# Substitutions in a minibinder against a Gfo/Idh/MocA family oxidoreductase

A surface that mixes charged side chains, hydrophobic patches and exposed backbone poses a chemical problem: a binder must cover the nonpolar parts without leaving buried polar groups unpartnered. Here such a surface belongs to a Gfo/Idh/MocA family oxidoreductase from Alphaproteobacteria, and the binder has 94 residues. All structures and binding outcomes below are computed, and none is measured.

Target sequence: MPGRIGWGFIGASTISREWMLEAVRRTPGNEVVAVFSRSRQRGERFAAETGIGKVYDRLADLLAAPDIQAIYVASTNERHHSEVLACAAAGKHVLCEKPLAVTVDEGLEMVAACERAKVVLAVNHHLRGAAPHRAMREIIASGRLGRIVVARTAHGALLPEHLQTWRIRDPATGAGAVLDLTVHDADIVRFLLDDEIVAAQAMTANSGLAAGGIEDTALAILRTRGGVLVHVQDVFNTPFNRTAAEIHGTKGSLFALDCMTQEPVGTVTLRDTGGETPIELVHENRYARVVRQFNEAIAGHGQPDCTGRDGVASLAVALAVLESARTGCEAKVDSRTFAPI

Starting binder: SDFDDYVDKYYERHLAVPHDAFERFLKKIFSKKELGKGAKIQKKYKKHLKKKKSFSAKDAKKFLKSLTKKQFEYLMRRFIARLFGWDDYDDDDN

A model of the two together, with the target as the first chain:
């Protein structure tokens, strides 16, 4: 019989409701069986609003359910490590929100635990699935830009008042613009260039939103293993920002705009000796793509767009950015996270 | 009122630039039957939309001002998560 995949959600979060629930429910053979929340009341409200049939307030009970094979982890950053380890110990496949963890050691432990348990670990760096980024990667891989020389990313907007809580005020949660935004940019650069980031030099600041030494502004220079320099801008306090990615090669340049939001609206322009050419994009629901690829990986057919190892590598870059800002010096990215040559 | 002024300021800070995305969001989420708090907001949305195909900025502000503060916050959390991917996560601060 074709396998069915029952999902448990760790976290009654807004992304769980707005994106993941629909993504799972539209995937053939997949259903959301239960939600876990440490607040039973929050879990019950979420279930009532979404039609999910079961609510747990003990993680062990969720993981003991025989009709759940896959777990979506949408908790705060510091909880990912213990929750993913518990999922692996229970033999459950895991899709975890970014950042995967708050340290490289935690991330490597999570990857190793899932590998030993023979379960899939994926990280929800869903920007890999965005049509602008997929089209750019294809063009870069074709050699159409020649040798890549430099790249740029810009991410952010004005963080709304209702989110000006732990994300910018509680260092115990793995707060700040670097772990929230720069980790995405690092992941996209690694994806687009099919390369590793080996060093970072950065400055961080507080533009007036953050507290407690937490950054709401980050500017970084990254160096890839192949020698490409990347400049990164990630800010919580730029209401008129336009998110962007640019890749500049010896034979052409790519300009993506509005490419870091969740909406399928981003554009790509190629600029070369023939002038400027808009690239035709076929937008897809990127959360549905993540779920589909997760299912295929469970069935033994390929890997997710962003594996657990990818998630650790992208986290390691973000941590190097923070280290560089703290010391004022270039920081090396933890080489344990690099793909073999 | 104070809430009306807050809505105007919120719109200018967060919604004016992505107005088209906000309108698409409203059309998308209210194309299906909403439950719970969403159902009450959906009813107000349909009342303000009437026979129009889309909201102007003035229409959007009028709709938003018809919400309670809690309905407004609920709707904005959903929009911001859908547009920017900024989640509230399931934390202890309920």
């Amino acid at each position: 019989m074709p396998g069915r995949i029952g999902w448990g959600f760790i976290g009654a979060s807004t992304i769980s409701r707005e994106w993941m629930l629909e993504a799972v429910r539209r995937t053939p053979g997949n259903e959301v069986v239960a939600v876990f929340s440490r607040s039973r009341q929050r879990g019950e409200r979420f279930a009532a609003e979404t039609g999910i049939g079961k609510v747990y307030d003990r993680l062990a009970d969720l993981l003991a359910a025989p009709d759940i094979q896959a777990i979506y982890v949408a908790s705060t950053n510091e909880r990912h490590h213990s929750e993913v380890l518990a999922c692996a110990a229970a033999g459950k496949h895991v899709l975890c929100e970014k950042p995967l963890a708050v340290t490289v050691d935690e991330g490597l432990e999570m990857v190793a635990a899932c590998e030993r348990a023979k379960v899939v670990l994926a990280v929800n760096h869903h920007l890999r699935g965005a049509a602008p980024h997929r089209a750019m990667r294809e063009i870069i891989a074709s050699g159409r830009l020649g040798r890549i020389v430099v790249a740029r990313t810009a991410h952010g907007a004005l963080l709304p008042e209702h989110l000006q809580t732990w994300r910018i005020r509680d260092p115990a949660t793995g707060a700040g613009a670097v772990l929230d935004l720069t980790v995405h940019d690092a992941d996209i650069v690694r994806f687009l260039l099919d390369d590793e980031i080996v060093a970072a030099q950065a400055m961080t600041a507080n533009s007036g939103l953050a507290a407690g030494g937490i950054e709401d502004t980050a500017l970084a220079i990254l160096r890839t293993r192949g020698g490409v320099l990347v400049h990164v801008q990630d800010v919580f306090n730029t209401p008129f920002n336009r998110t962007a990615a640019e890749i500049h090669g010896t034979k052409g340049s790519l300009f993506a705009l509005d490419c870091m939001t969740q909406e399928p609206v981003g554009t790509v322009t190629l600029r070369d000796t023939g002038g400027e050419t808009p690239i035709e994009l076929v937008h897809e629901n990127r959360y549905a793509r993540v779920v589909r690829q997760f299912n295929e990986a469970i069935a033994g057919h390929g890997q997710p767009d962003c594996t657990g190892r990818d998630g650790v590598a992208s986290l390691a870059v973000a941590l190097a950015v923070l280290e560089s800002a703290r010391t004022g010096c270039e920081a090396k990215v933890d080489s344990r996270t690099f793909a073999p040559i | 009122s104070d809430f009306d002024d807050y809505v105007d300021k919120y719109y200018e800070r967060h919604l004016a630039v992505p107005h088209d995305a906000f309108e698409r969001f409203l059309k998308k989420i209210f194309s299906k039957k909403e439950l719970g708090k969403g159902a009450k907001i959906q009813k107000k949305y349909k009342k303000h939309l009437k026979k129009k195909k889309s909201f102007s900025a003035k229409d959007a502000k009028k709709f938003l001002k018809s919400l309670t503060k809690k309905q407004f916050e609920y709707l904005m959390r959903r929009f911001i998560a859908r547009l920017f991917g900024w989640d509230d996560y399931d934390d202890d601060d309920n």

Each step makes substitutions in the baseline, the best binder so far.

## Helix 5 and the target's charged face

Step 1 combines Y6E and R78H, and the variant is predicted to bind much more weakly. Binder Y6, in helix 1, only grazes target E161, whereas R78, in helix 5, lies against target R17 and forms a salt bridge with E18. A shorter, mostly neutral histidine probably cannot keep that bridge, although the variant has no reliable pose to confirm this. The baseline stands.

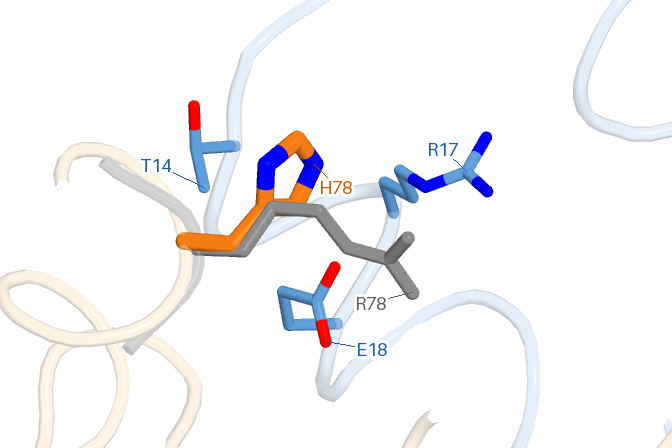
R78H overlaid on the baseline pose, with the old side chain in gray, the new one in orange and target T14, R17 and E18 in blue. Each close-up shows one of several predicted models, with close polar atoms joined by dashes; the discussion ignores those that don't recur across predictions.

With E34Q and A81L, step 2 is also predicted to bind far more weakly. Binder loop residue E34 pairs with target R17, and A81 in helix 5 fits against target T14 and I15. Glutamine removes a charge and leucine may crowd a close fit, so either could explain why no dependable complex emerges. Neither is kept.

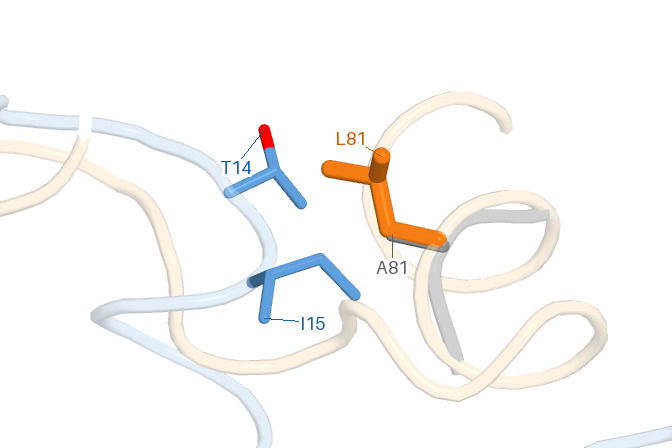
A81L overlaid on the baseline pose beside target T14 and I15.

Step 3, R24M with L35M, is predicted to bind more weakly and is discarded. In binder helix 2, M24 loses the arginine's light contact with target E263 and V265. Loop residue L35 rests on target E49, but M35 only skims A48 and E49. Binder L83 also leaves target E263, suggesting that several small losses add up.

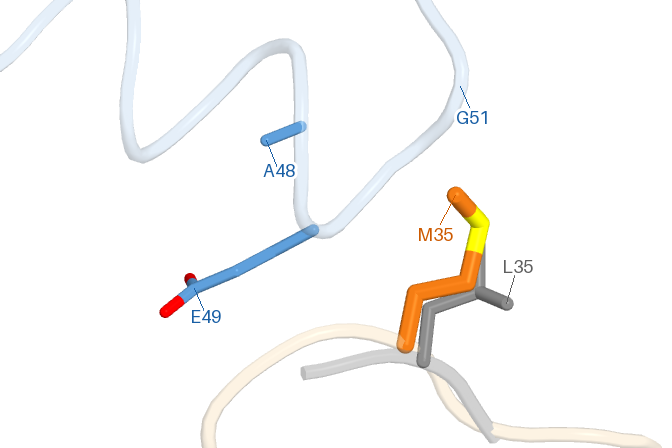
L35M beside target A48, E49 and G51.

Step 4 pairs R78H with D92L, and predicted binding is much weaker. Binder D92, in the C-terminal loop, makes only a glancing contact with target R38, and the variant cannot be placed reliably. R78H has now fared badly alongside two different peripheral substitutions, which points to its lost bridge with target E18. The baseline is unchanged.

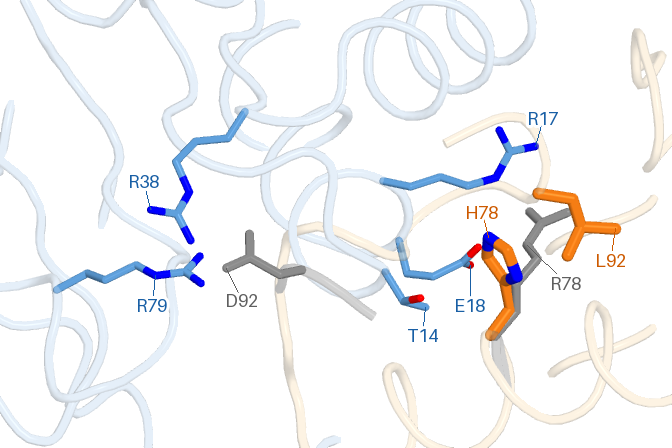
R78H and D92L overlaid on the baseline pose, with target T14, R17, E18, R38 and R79.

## The C-terminal loop and neighbouring contacts

W86V and D87N, in step 5, give a design predicted to bind much more weakly. Binder W86 nestles among target A157 to P160, L163, L181 and F236 and hydrogen bonds to D180. Its loop neighbour D87 bonds to target S13 and the backbone of T14 and I15. Valine probably leaves much of the tryptophan's pocket empty, but this pair yields no credible pose and does not separate the two effects. It is dropped.

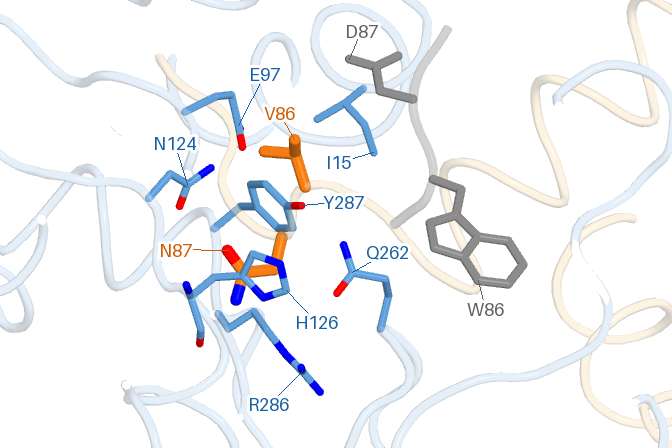
W86V and D87N overlaid on the baseline pose, with target residues including I15, H126 and Q262.

Step 6 introduces I80Y and R82K and is predicted to bind far more weakly. In helix 5, binder I80 touches target P160 and H162, while R82 lies along target E18 and W19, engaging both the carboxylate and backbone of E18. Tyrosine may be too bulky, or lysine may fail to reproduce arginine's hydrogen bonds. The new geometry is uncertain, and the baseline remains.

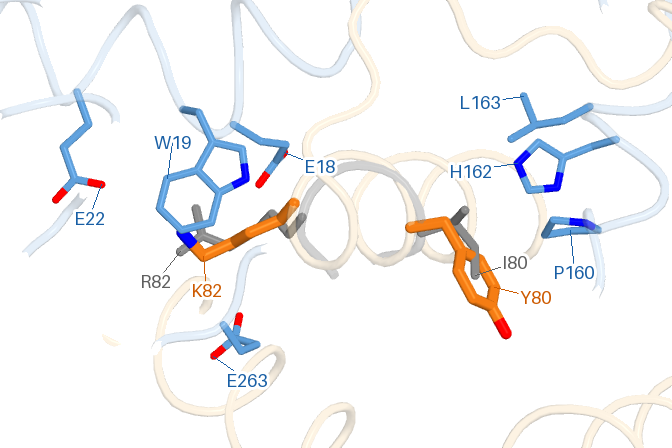
I80Y and R82K overlaid on the baseline pose, with target residues including E18, W19, P160 and H162.

Step 7, K37R with D87N, is predicted to bind more tightly and becomes the baseline. In binder helix 3, K37 hardly reaches target E49, whereas R37 forms a salt bridge and a backbone hydrogen bond with it, despite the nearby positive charges of target R17 and R45. Binder N87 preserves the bonds to target S13, T14 and I15, so these apparently need no negative charge, which implicates W86V in step 5. Elsewhere, binder D88 gains backbone bonds to target T14, and binder E34 loses its salt bridge. Either substitution may supply the gain.

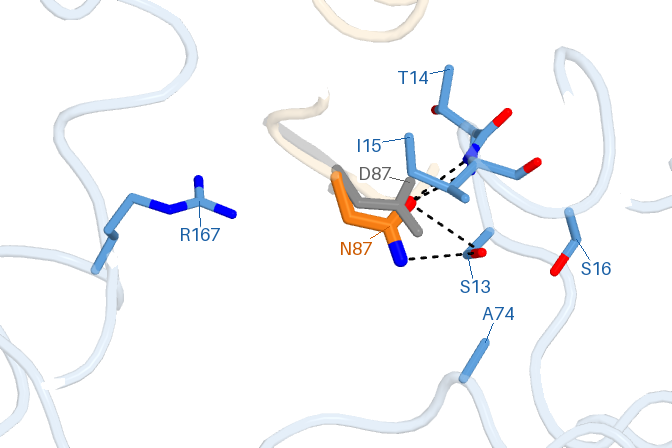
D87N among target S13, T14, I15, S16, A74 and R167.

Much weaker binding is predicted for step 8, V17E with R78P. Binder loop residue V17 covers target F240, a poor partner for a carboxylate. Proline removes the charge that pairs with target E18 and probably distorts helix 5. No trustworthy pose distinguishes these causes, and both substitutions are set aside.

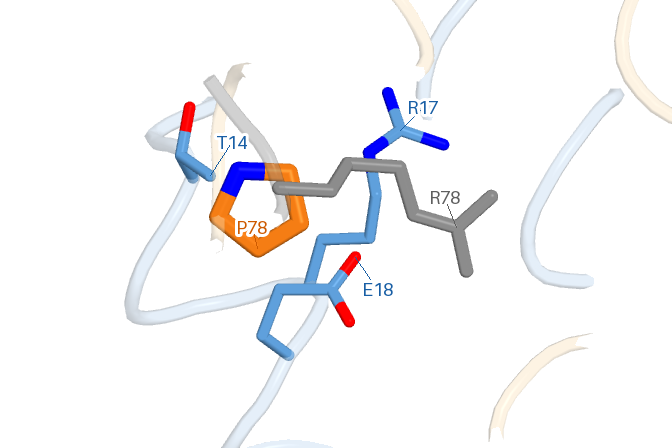
R78P overlaid on the baseline pose near target T14, R17 and E18.

Step 9 makes F84H and Y89Q, and this design too is predicted to bind far more weakly. Binder F84, in helix 5, sits against target A157 and T261. Loop residue Y89 contacts target S13, S75 and T76 and bonds to the backbone of A74 and T76. Smaller, more polar replacements may give up useful packing, though their placement is unresolved. The baseline holds.

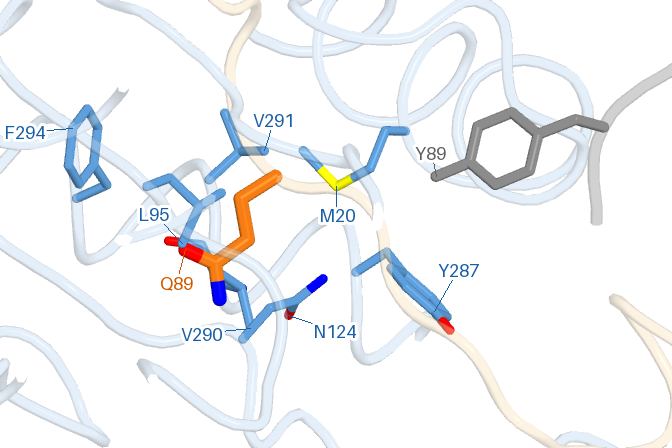
Y89Q overlaid on the baseline pose, with target residues including M20, L95, N124 and Y287.

## Helix 1, the loops and helix 5

In step 10, Y10M with A81S is predicted to bind more weakly and is not retained. In binder helix 1, Y10 lies against target P160 and H162, while M10 merely brushes E161. S81 adds hydrogen bonds to target T14 and I15, but binder W86 loses contact with target D180 and L181. The new bonds may not repay the lost packing and the cost of desolvating a hydroxyl.

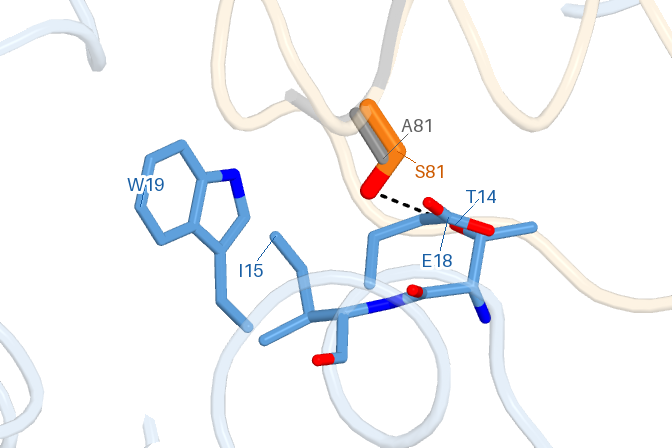
A81S beside target T14, I15, E18 and W19.

R13Q and V17M make up step 11, which is predicted to bind more tightly, and both carry forward. In helix 1, binder R13 only grazes target L158, E161 and P239, whereas Q13 settles against L158. M17 keeps valine's contact with target F240, and its flexible, sulfur-containing chain suits an aromatic partner. Binder D88 and Y89 also engage target W166, although binder W86 loses its bond to target D180. Better packing is a plausible cause, with neither substitution isolated.

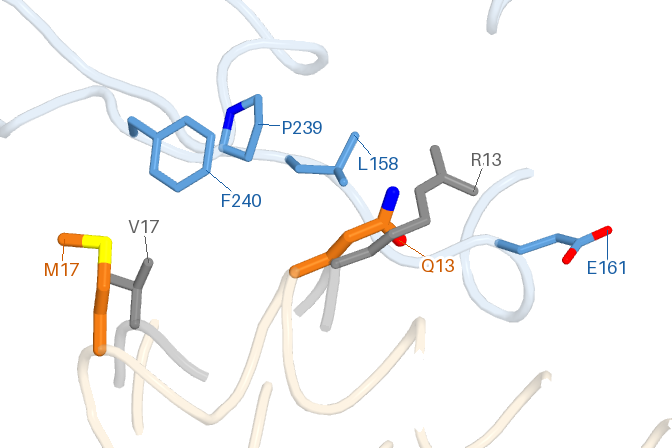
R13Q and V17M with target L158, E161, P239 and F240.

Step 12 adds P18Y and D88E, and the result is predicted to bind more tightly, making it the baseline. Binder loop residue P18 has no stable contact, and Y18 just reaches target N241. E88 retains the aspartate's contacts with target T14, L163 and W166, and adds packing against W166 and a salt bridge to R167. Its extra methylene plausibly provides the reach, although Y18 may contribute. The gain comes even though binder R82 loses its salt bridge to target E18.

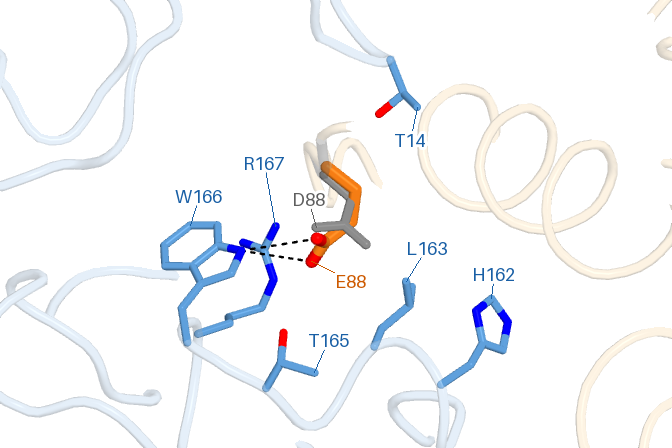
D88E with target residues including T14, L163, W166 and R167.

The step 13 variant, Q13N with R78F, is predicted to bind much more weakly and is rejected. Asparagine shortens the side chain resting on target L158, and phenylalanine cannot pair with target E18. No reliable complex is obtained, but the result fits a need for arginine's charge and reach at binder position 78.

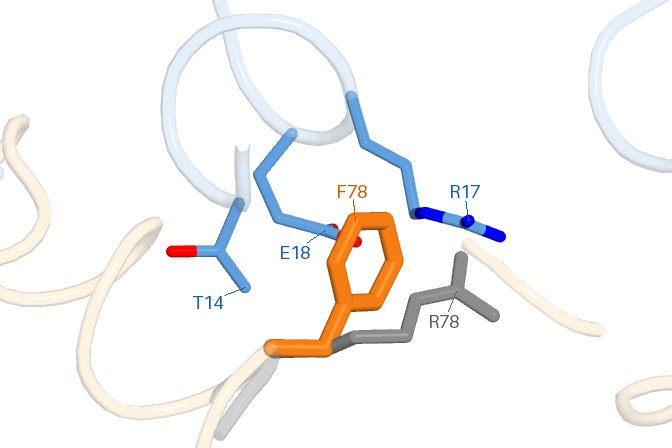
R78F overlaid on the baseline pose near target T14, R17 and E18.

Step 14 combines A81L and R82Y, and predicted binding is far weaker. Binder L81 still touches target T14, and Y82 still lies against target E18 and W19, but arginine's hydrogen bonds disappear. The pose shifts, and binder helix 1 loses contacts with target L158 and H162. Added bulk on helix 5 may displace the whole binder. Neither substitution is kept.

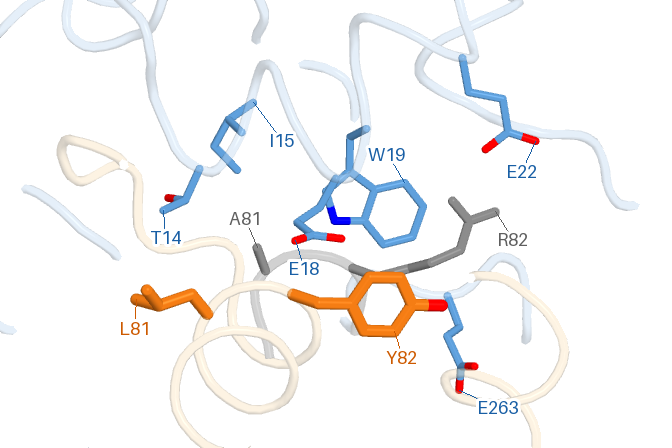
A81L and R82Y with target residues including T14, I15, E18 and W19.

## The whole interface

The best design comes from step 12 and carries R13Q, V17M, P18Y, K37R, D87N and D88E. It is predicted to bind much more tightly than the starting binder, with a confidently modelled interface.

Final binder: SDFDDYVDKYYEQHLAMYHDAFERFLKKIFSKKELGRGAKIQKKYKKHLKKKKSFSAKDAKKFLKSLTKKQFEYLMRRFIARLFGWNEYDDDDN

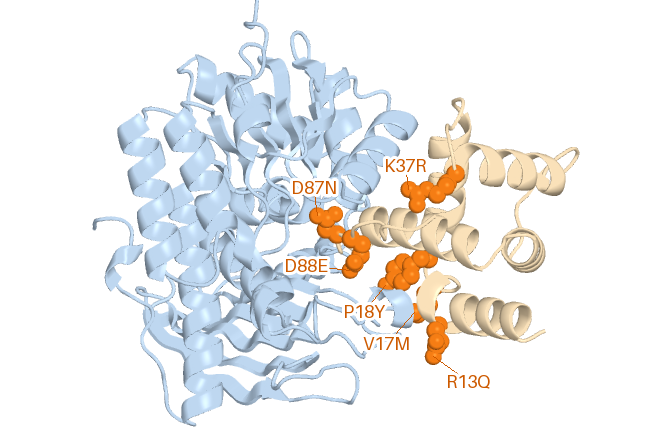
The final complex, with the target in pale blue, the binder in pale orange and substituted side chains as orange spheres.

The predictions favor an interface carried by binder helix 5 and the following loop. These place R78 and R82 against target E18, a small A81 against target T14, and aromatic side chains at binder positions 84, 86 and 89. Binder position 87 can hydrogen bond through a neutral amide, while glutamate at 88 reaches target R167. Around this core, the favored binder pairs Y10 with target P160 and H162, Q13 with target L158, a nonpolar residue at 17 with target F240, and R37 with target E49.

Because all substitutions come in pairs, preferences at single positions remain inferences. With that limit, the predictions argue against replacing binder R78 or R82, enlarging A81, putting a negative charge against target F240, or exchanging the binder's interface aromatics for smaller side chains.